# Fitting an antibody to a Campylobacter helix-turn-helix protein

A surface that mixes nonpolar side chains, charges and exposed backbone poses a chemical problem: a binder must cover the greasy parts while compensating the polar groups for the water they lose. Our target, a helix-turn-helix domain-containing protein from Campylobacter, presents such a site, built mostly from strands.

Target sequence: MITKSQAKHSLELVASLLVKNGKVSFLEIFGEYGVRGLAQRIKELREIGFNIATFSVRGNCIYELIKAPKEHEKLIAQYRINLAKKRKIRKEFLSA

Starting antibody Fv: VH: EVTLKESGPALVKPTQTLTLTCTFSGFSLSTDKVDVGWIRQPPGKALEWLANILSSDYKFYNPSLKNRLTISKDTSKNQVVLTMTNMDPVDTATYYCARTEKRTFDVWGQGTMVTVSS VL: DIQMTQSPSSLSASVGDRVTITCLASEDIFNNLAWYQQKPGKAPKLLIYAADTLQSGVPSRFSGSGSGTDYTLTISSLQPEDFATYYCQQFQTAPQTFGGGTKVEIK

Structure prediction before any mutation:
Amino acid sequence: MITKSQAKHSLELVASLLVKNGKVSFLEIFGEYGVRGLAQRIKELREIGFNIATFSVRGNCIYELIKAPKEHEKLIAQYRINLAKKRKIRKEFLSA
Amino acid sequence: EVTLKESGPALVKPTQTLTLTCTFSGFSLSTDKVDVGWIRQPPGKALEWLANILSSDYKFYNPSLKNRLTISKDTSKNQVVLTMTNMDPVDTATYYCARTEKRTFDVWGQGTMVTVSS
Amino acid sequence: DIQMTQSPSSLSASVGDRVTITCLASEDIFNNLAWYQQKPGKAPKLLIYAADTLQSGVPSRFSGSGSGTDYTLTISSLQPEDFATYYCQQFQTAPQTFGGGTKVEIK
């Protein structure tokens, strides 16, 4: 089971599987890697600039990489940094 | 150079089954990983997607026509076959086969006009 | 199913004009959109995929833009050979659906 702190590793994992294999499915990533929340990772990759299409085959949701952005590894790293900054800002806001 | 050519009857009577064949040149279904789709266009109207068959043999059908469509491939003849049952005059259209790349249709056949009438 | 609303249905323009065609999707398609050109009596030709990526061999006067639900095809300087009908297609999810088409007539 992936812990909440490991969610950022799941983002890089999903991205690498999409780039390497062209697609990723819920059944594969949960069964082989124990990753939950595939749909949220896909949403995050789309925000980063990945073009990812979706289809279902017999209840298995499959995500297919259409196009990765240039320097996608750098963009993922920057996304993780920005998320950490937003988390810090939100925490400070809630404590005010 | 990859080319596709549709073949089949120009005239079909209502209730009959239409069989269309897409034949490839410059490409091999047995050795190359290619996806193929079928699209139709009624005279003067918009394009309508019918079906895709992936290189993995996964098949996807337009849900509005799912019970009427069958797509298959014959790698020995380098062909993809579409069958559509219970034809009706509203099915009169030009039928295209096309190579699918990343879910878009990057190479099209010339199309074959199929008229459905008594 | 994702509905594609294409506008205008037709337009007339002169050679050299800038032409803009729009497609609205009924839900976010995450830039998973293609544009096709179809000349009378011919099969469609892929121009643009992934909303903004020009297919090889397509003149640079064609460009695509947009995001979310709103997408645009632009022809920066209309040429006589651009007289055609243009279709958008979403490929975010099945069934892939096409817009109703925009017929471009040259004055």

All structures and binding outcomes here are computed predictions, not measurements. Numbering is sequential along each chain rather than by an antibody scheme. Each round mutates the running best, initially the starting design, and only improvements carry forward.

## Round 1

We mutate light-chain Gln92 to Asp. The glutamine hydrogen-bonds to target Arg46 and Thr54, and also pairs with Thr54 backbone to backbone.

Relative to the running best, predicted binding deteriorates. No reliable pose emerges, but aspartate may be a poor substitute because it is shorter and its side chain cannot donate a hydrogen bond.

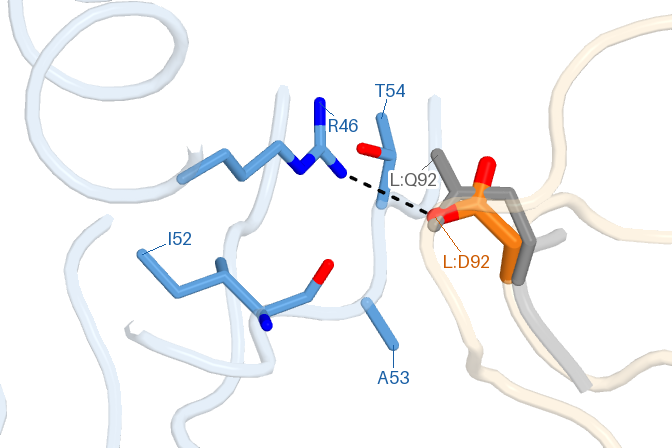
Light-chain Gln92 to Asp near target Arg46 and Thr54, with the old side chain gray, the new one orange and target residues blue. Only one of the repeated predictions is pictured each time, with dashes for its possible hydrogen bonds; the discussion ignores those that don't recur across predictions.

## Round 2

The mutations are heavy-chain Tyr58 to Asp, Arg103 to Leu and Thr104 to Asn. Tyr58 rests on target Val57, and Thr104 has no stable contact. Arg103 lies against target Ala53 and Phe55, hydrogen-bonds to the Thr54 backbone and forms a salt bridge with Glu64.

If these are introduced, binding is predicted to weaken sharply. The complex cannot be modelled with confidence, and no single mutation can take the blame.

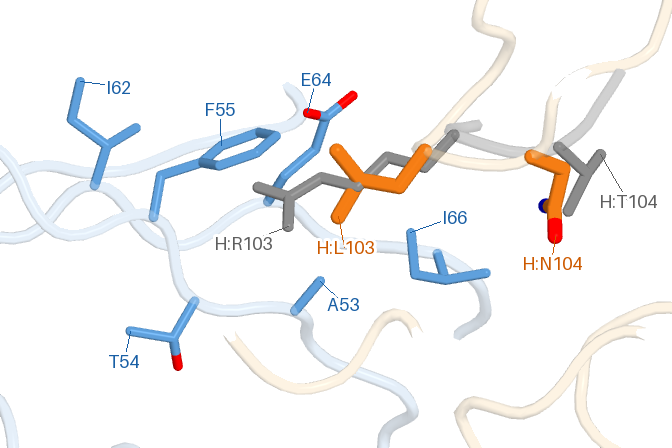
Heavy-chain Arg103 to Leu and Thr104 to Asn near target Thr54, Phe55 and Glu64.

## Round 3

Heavy-chain Tyr58 to Asp joins light-chain Phe91 to Val and Ala94 to Met. The tyrosine touches target Val57, the phenylalanine touches target Ile66, and the alanine makes no lasting contact.

Next to the running best, this variant is predicted to bind better, and it carries forward. Asp58 has no stable contact, while Val91 and Met94 graze target Ala53 and Phe55, respectively. Heavy-chain Arg103 now reaches target Ile66, and light-chain Ala50 and Thr53 settle against target Lys67, although light-chain Thr93 loses its hydrogen bond to the target Thr54 backbone. The gain may come from this wider resettling.

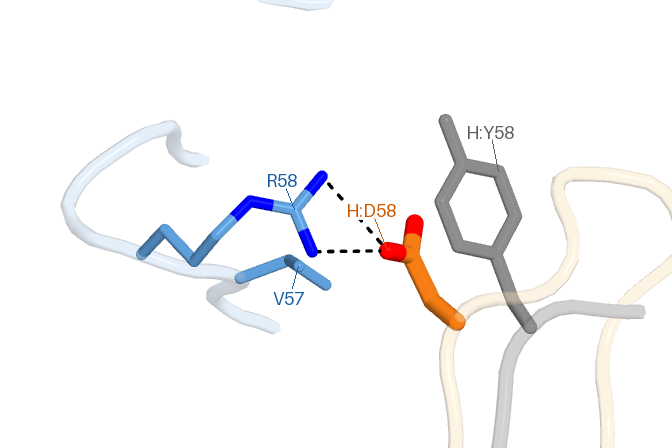
Heavy-chain Tyr58 to Asp near target Val57 and Arg58.

## Round 4

We mutate light-chain Thr53 to Ile. The threonine both leans on target Lys67 and hydrogen-bonds to it.

We would expect binding weaker than the running best's. Isoleucine still touches the lysine, but the hydrogen bond disappears, as does light-chain Ala50's contact with that residue. The hydroxyl probably matters as a partner for the lysine's charged tip.

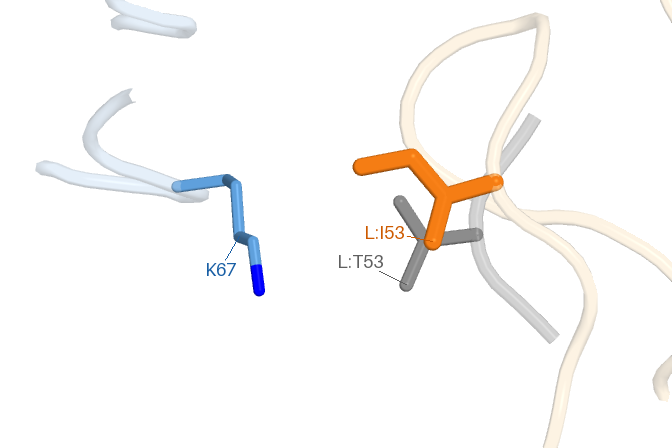
Light-chain Thr53 to Ile beside target Lys67.

## Round 5

Heavy-chain Arg103 to Trp accompanies light-chain Met94 to Ala. The arginine touches target Ala53, Phe55 and Ile66 and bonds to Thr54 and Glu64; the methionine brushes Phe55.

Predicted binding deteriorates greatly. Both new residues contact target Phe55, and tryptophan hydrogen-bonds to Glu64, but the salt bridge and arginine's other contacts vanish. Light-chain Phe30 and Thr93 regain hydrogen bonds, apparently too little to offset a rigid ring that may fit poorly.

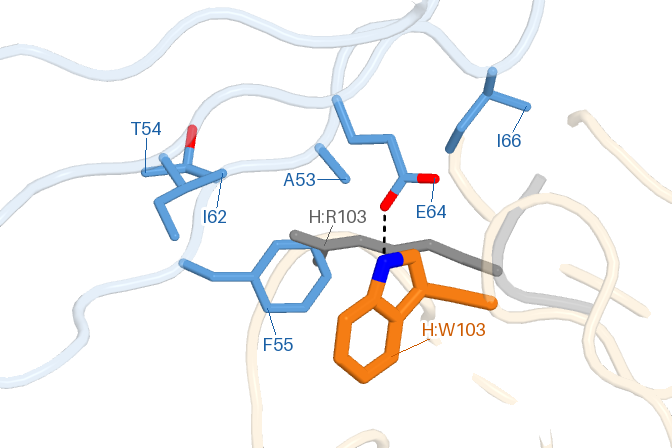
Heavy-chain Arg103 to Trp near target Phe55, Glu64 and Ile66.

## Round 6

Heavy-chain Phe60 to Thr replaces a ring lying against target Phe55 and Val57.

If it is introduced, predicted binding stays about the same, so Phe60 is retained. Threonine makes no persistent contact, suggesting that the ring contributes little despite touching the target.

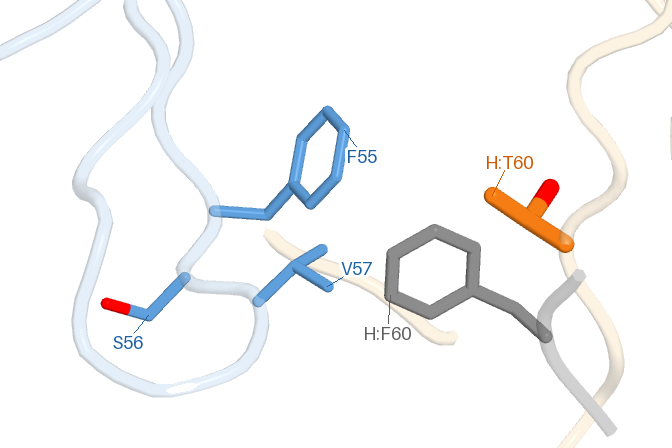
Heavy-chain Phe60 to Thr near target Phe55 and Val57.

## Round 7

We mutate light-chain Gln92 to Ala and Met94 to Tyr. Glutamine bonds to target Thr54 through both backbone and side chain, while methionine grazes target Phe55.

Next to the running best, this variant binds worse in the prediction. Alanine keeps the backbone pairing and tyrosine rests on Phe55. The missing amide, the added bulk or both could be responsible.

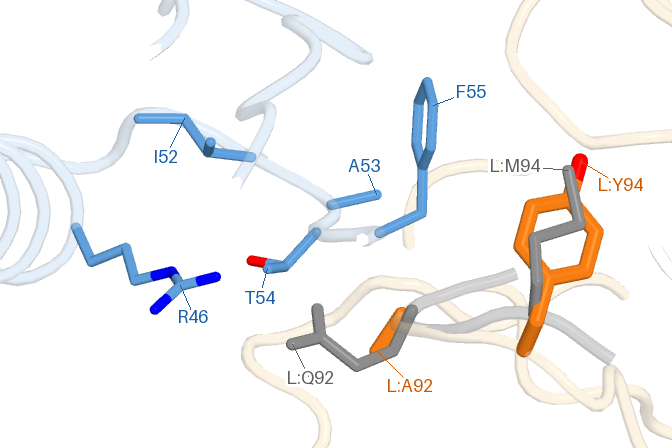
Light-chain Gln92 to Ala and Met94 to Tyr near target Thr54 and Phe55.

## Round 8

Heavy-chain Glu101 to Lys joins light-chain Val91 to Pro and Met94 to Ala. The glutamate has no stable contact; valine and methionine lightly touch target Ala53 and Phe55, respectively.

We would expect much weaker binding. No dependable pose shows why, though proline could distort its loop and the charge reversal could unsettle the neighbouring one.

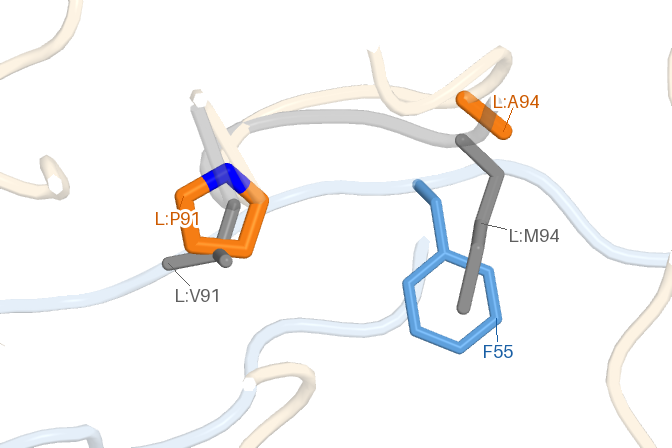
Light-chain Val91 to Pro and Met94 to Ala, with target Phe55.

## Round 9

The light-chain mutations are Asn32 to Tyr, Thr53 to Trp and Val91 to Ser. Asparagine hydrogen-bonds to the target Ile52 backbone and touches target Ala53, which valine also grazes. Threonine bonds to target Lys67.

Relative to the running best, predicted binding deteriorates severely, leaving the pose uncertain. Large rings plausibly crowd places where small polar side chains make hydrogen bonds.

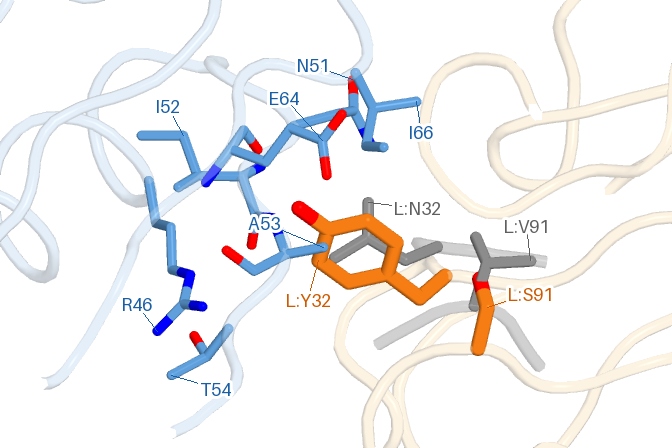
Light-chain Asn32 to Tyr and Val91 to Ser, overlaid on the earlier design's pose near target Ile52, Ala53 and Ile66.

## Round 10

We mutate heavy-chain Thr100 to Val and Arg103 to Leu. Threonine has no lasting contact, while arginine spans target Ala53, Thr54, Phe55 and Ile66 and pairs with Glu64.

If both are introduced, binding is predicted to improve, making this the running best. Valine stays off the target, and leucine nestles against target Glu64 and Ile66. Light-chain Asn32 also reaches Ile66, and light-chain Thr93 recovers its bond to the target Thr54 backbone. Compact packing may let the light chain sit better. Leucine also appears in round 2's sharp loss, so the accompanying mutations evidently matter.

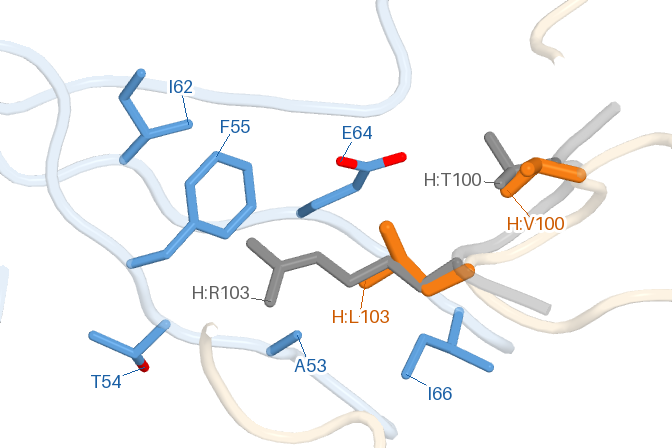
Heavy-chain Thr100 to Val and Arg103 to Leu, with target Phe55, Glu64 and Ile66.

## Round 11

Light-chain Tyr49 to Lys accompanies light-chain Gln92 to Val. The framework tyrosine skims target Ile66, and the glutamine now bonds only through its backbone, to target Thr54.

Next to the running best, this variant is predicted to bind far worse. Its contacts cannot be assigned reliably. Lysine may bring charge too near a nonpolar patch, or branched valine may disturb the backbone pairing.

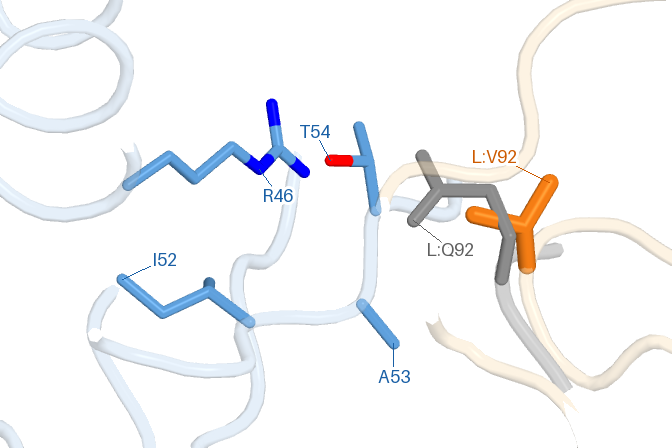
Light-chain Gln92 to Val, overlaid on the earlier design's pose near target Arg46 and Thr54.

## Round 12

We mutate heavy-chain Leu103 to Glu and light-chain Val91 to Leu. Leu103 contacts target Glu64 and Ile66, while Val91 brushes target Ala53 and Ile66.

We would expect binding far weaker than the running best's. Both positions keep their contacts, but the new glutamate sits close to target Glu64. Repulsion between the carboxylates is the likeliest explanation.

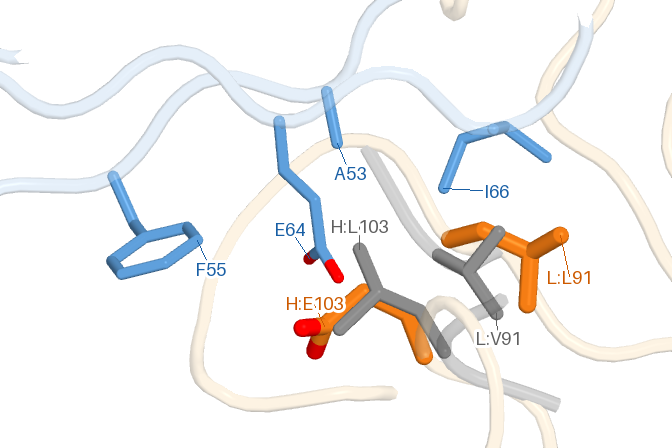
Heavy-chain Leu103 to Glu and light-chain Val91 to Leu near target Ala53, Glu64 and Ile66.

## Round 13

Heavy-chain Asp58 to Tyr and Leu103 to Trp join light-chain Met94 to Ala. Aspartate has no stable contact, leucine meets target Glu64 and Ile66, and methionine now rests on target Phe55.

Predicted binding deteriorates greatly, with no trustworthy pose. As in round 5, tryptophan and alanine arrive together, so their effects cannot be separated.

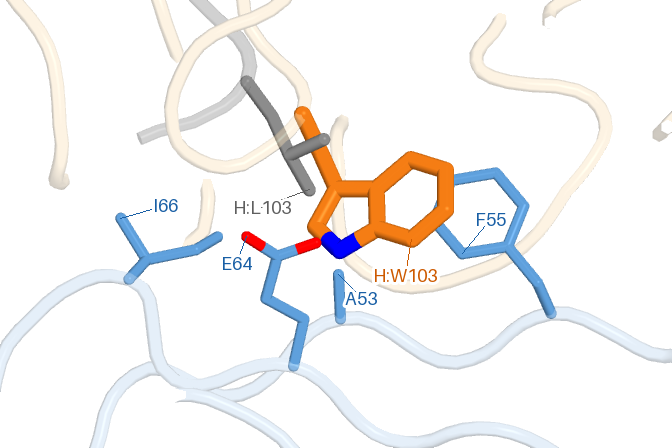
Heavy-chain Leu103 to Trp near target Phe55, Glu64 and Ile66.

## Round 14

Heavy-chain Lys102 to Leu changes a residue lying against target Ile66.

If it is introduced, binding is predicted to weaken sharply. No clear pose results, and the old contact alone does not explain the loss. Lysine's reach, flexibility or charge may help position this loop.

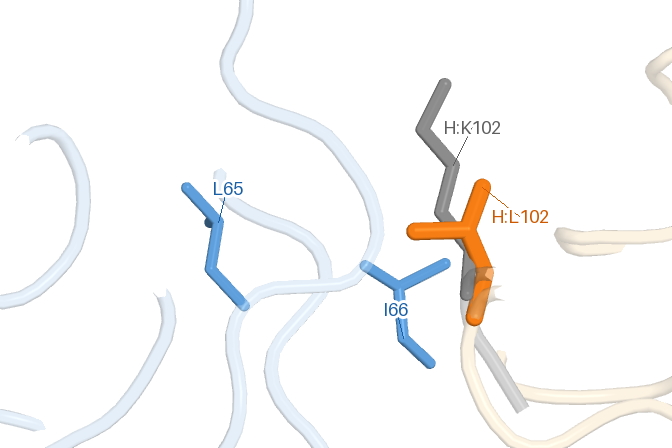
Heavy-chain Lys102 to Leu near target Leu65 and Ile66.

## Round 15

We mutate heavy-chain Leu103 to Phe and light-chain Tyr49 to His. Leucine touches target Glu64 and Ile66, and tyrosine just reaches Ile66.

Next to the running best, modelled binding is far worse, and the placement is uncertain. The result fits a poor tolerance for rings at heavy-chain position 103, although histidine may contribute.

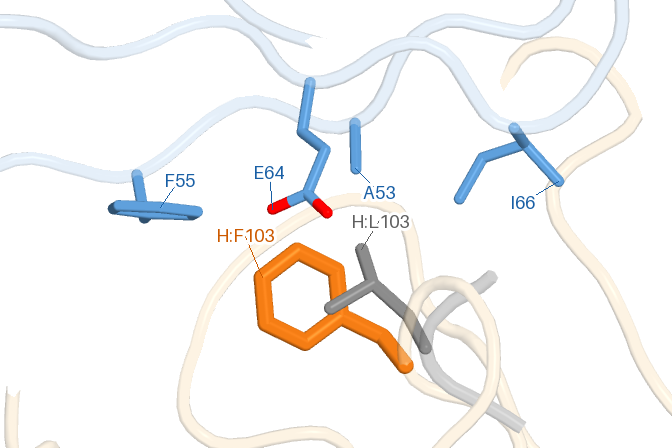
Heavy-chain Leu103 to Phe near target Phe55, Glu64 and Ile66.

## Round 16

Heavy-chain Val36 to Ala shortens a residue with no stable target contact.

We would expect stronger binding, and this variant becomes the running best. Alanine also stays off the target, but heavy-chain Asp58 now touches target Val57 and forms a salt bridge with target Arg58. The smaller side chain may act indirectly, letting the adjacent loop shift.

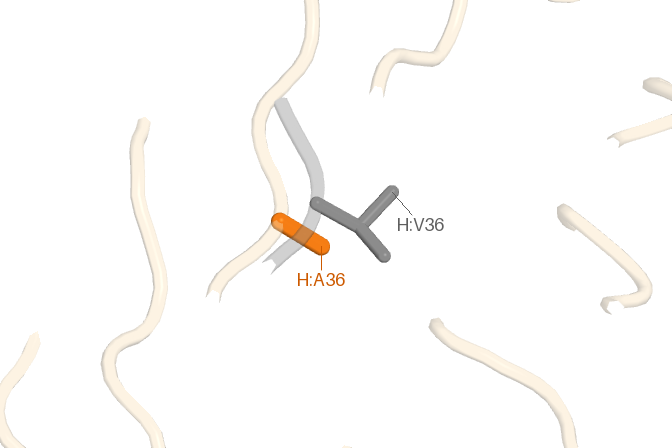
Heavy-chain Val36 to Ala, with no target residue near enough to draw.

## Round 17

Heavy-chain Leu103 to Arg joins light-chain Phe30 to Tyr and Gln96 to Leu. Leu103 now contacts target Phe55 and Glu64, Phe30 rests on target Arg46, and Gln96 has no lasting contact.

Relative to the running best, predicted binding deteriorates. Arginine restores its bonds to target Thr54 and Glu64, tyrosine keeps the Arg46 contact, and Leu96 stays off the target. Heavy-chain Asp35 is no longer close to Glu64's like charge, but light-chain Asn32 and Ala50 lose target Ile66 and Asn51, respectively. That lost packing may outweigh the polar gains.

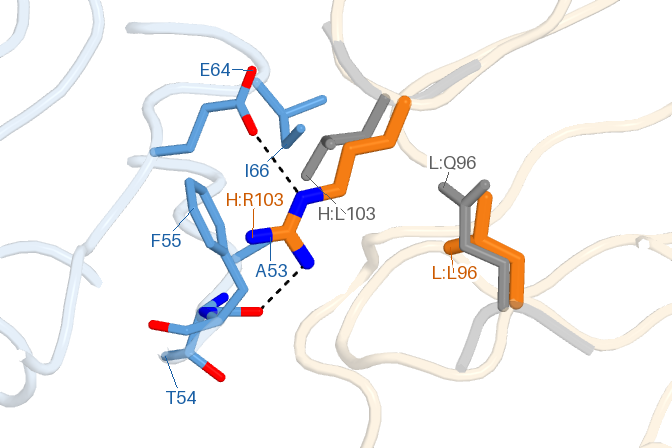
Heavy-chain Leu103 to Arg and light-chain Gln96 to Leu, with target Thr54, Phe55 and Glu64.

## What the predictions favor

The overall best is the round 16 design: VH: EVTLKESGPALVKPTQTLTLTCTFSGFSLSTDKVDAGWIRQPPGKALEWLANILSSDDKFYNPSLKNRLTISKDTSKNQVVLTMTNMDPVDTATYYCARVEKLTFDVWGQGTMVTVSS VL: DIQMTQSPSSLSASVGDRVTITCLASEDIFNNLAWYQQKPGKAPKLLIYAADTLQSGVPSRFSGSGSGTDYTLTISSLQPEDFATYYCQQVQTMPQTFGGGTKVEIK

It carries heavy-chain Val36 to Ala, Tyr58 to Asp, Thr100 to Val and Arg103 to Leu, plus light-chain Phe91 to Val and Ala94 to Met. It is predicted to bind far better than the starting design, with moderate confidence in the interface.

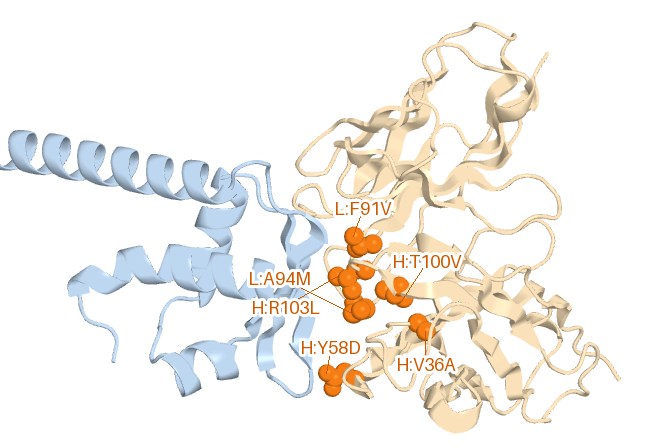
The final complex, with the target pale blue, the binder pale orange and side chains that differ from the start as orange spheres.

In the light chain, the predictions favor polar residues along the target's backbone: Asn32 at target Ile52, and Gln92 and Thr93 at target Thr54. They also favor a hydroxyl at light-chain position 53 for target Lys67. Light-chain Met94 covers target Phe55, although its contribution is never isolated.

In the heavy chain, they favor Lys102 against target Ile66 and a small residue at position 36, which may help Asp58 pair with target Arg58. Position 103 does best as a compact, nonpolar leucine alongside Val100, while the ring of Phe60 appears dispensable.

The predictions disfavor replacing heavy-chain Lys102 with leucine, light-chain Thr53 with isoleucine or light-chain Gln92 with aspartate. On the less direct evidence of combined mutations, they also disfavor large rings at light-chain positions 32 and 53, and either a ring or a negative charge at heavy-chain position 103, beside target Glu64.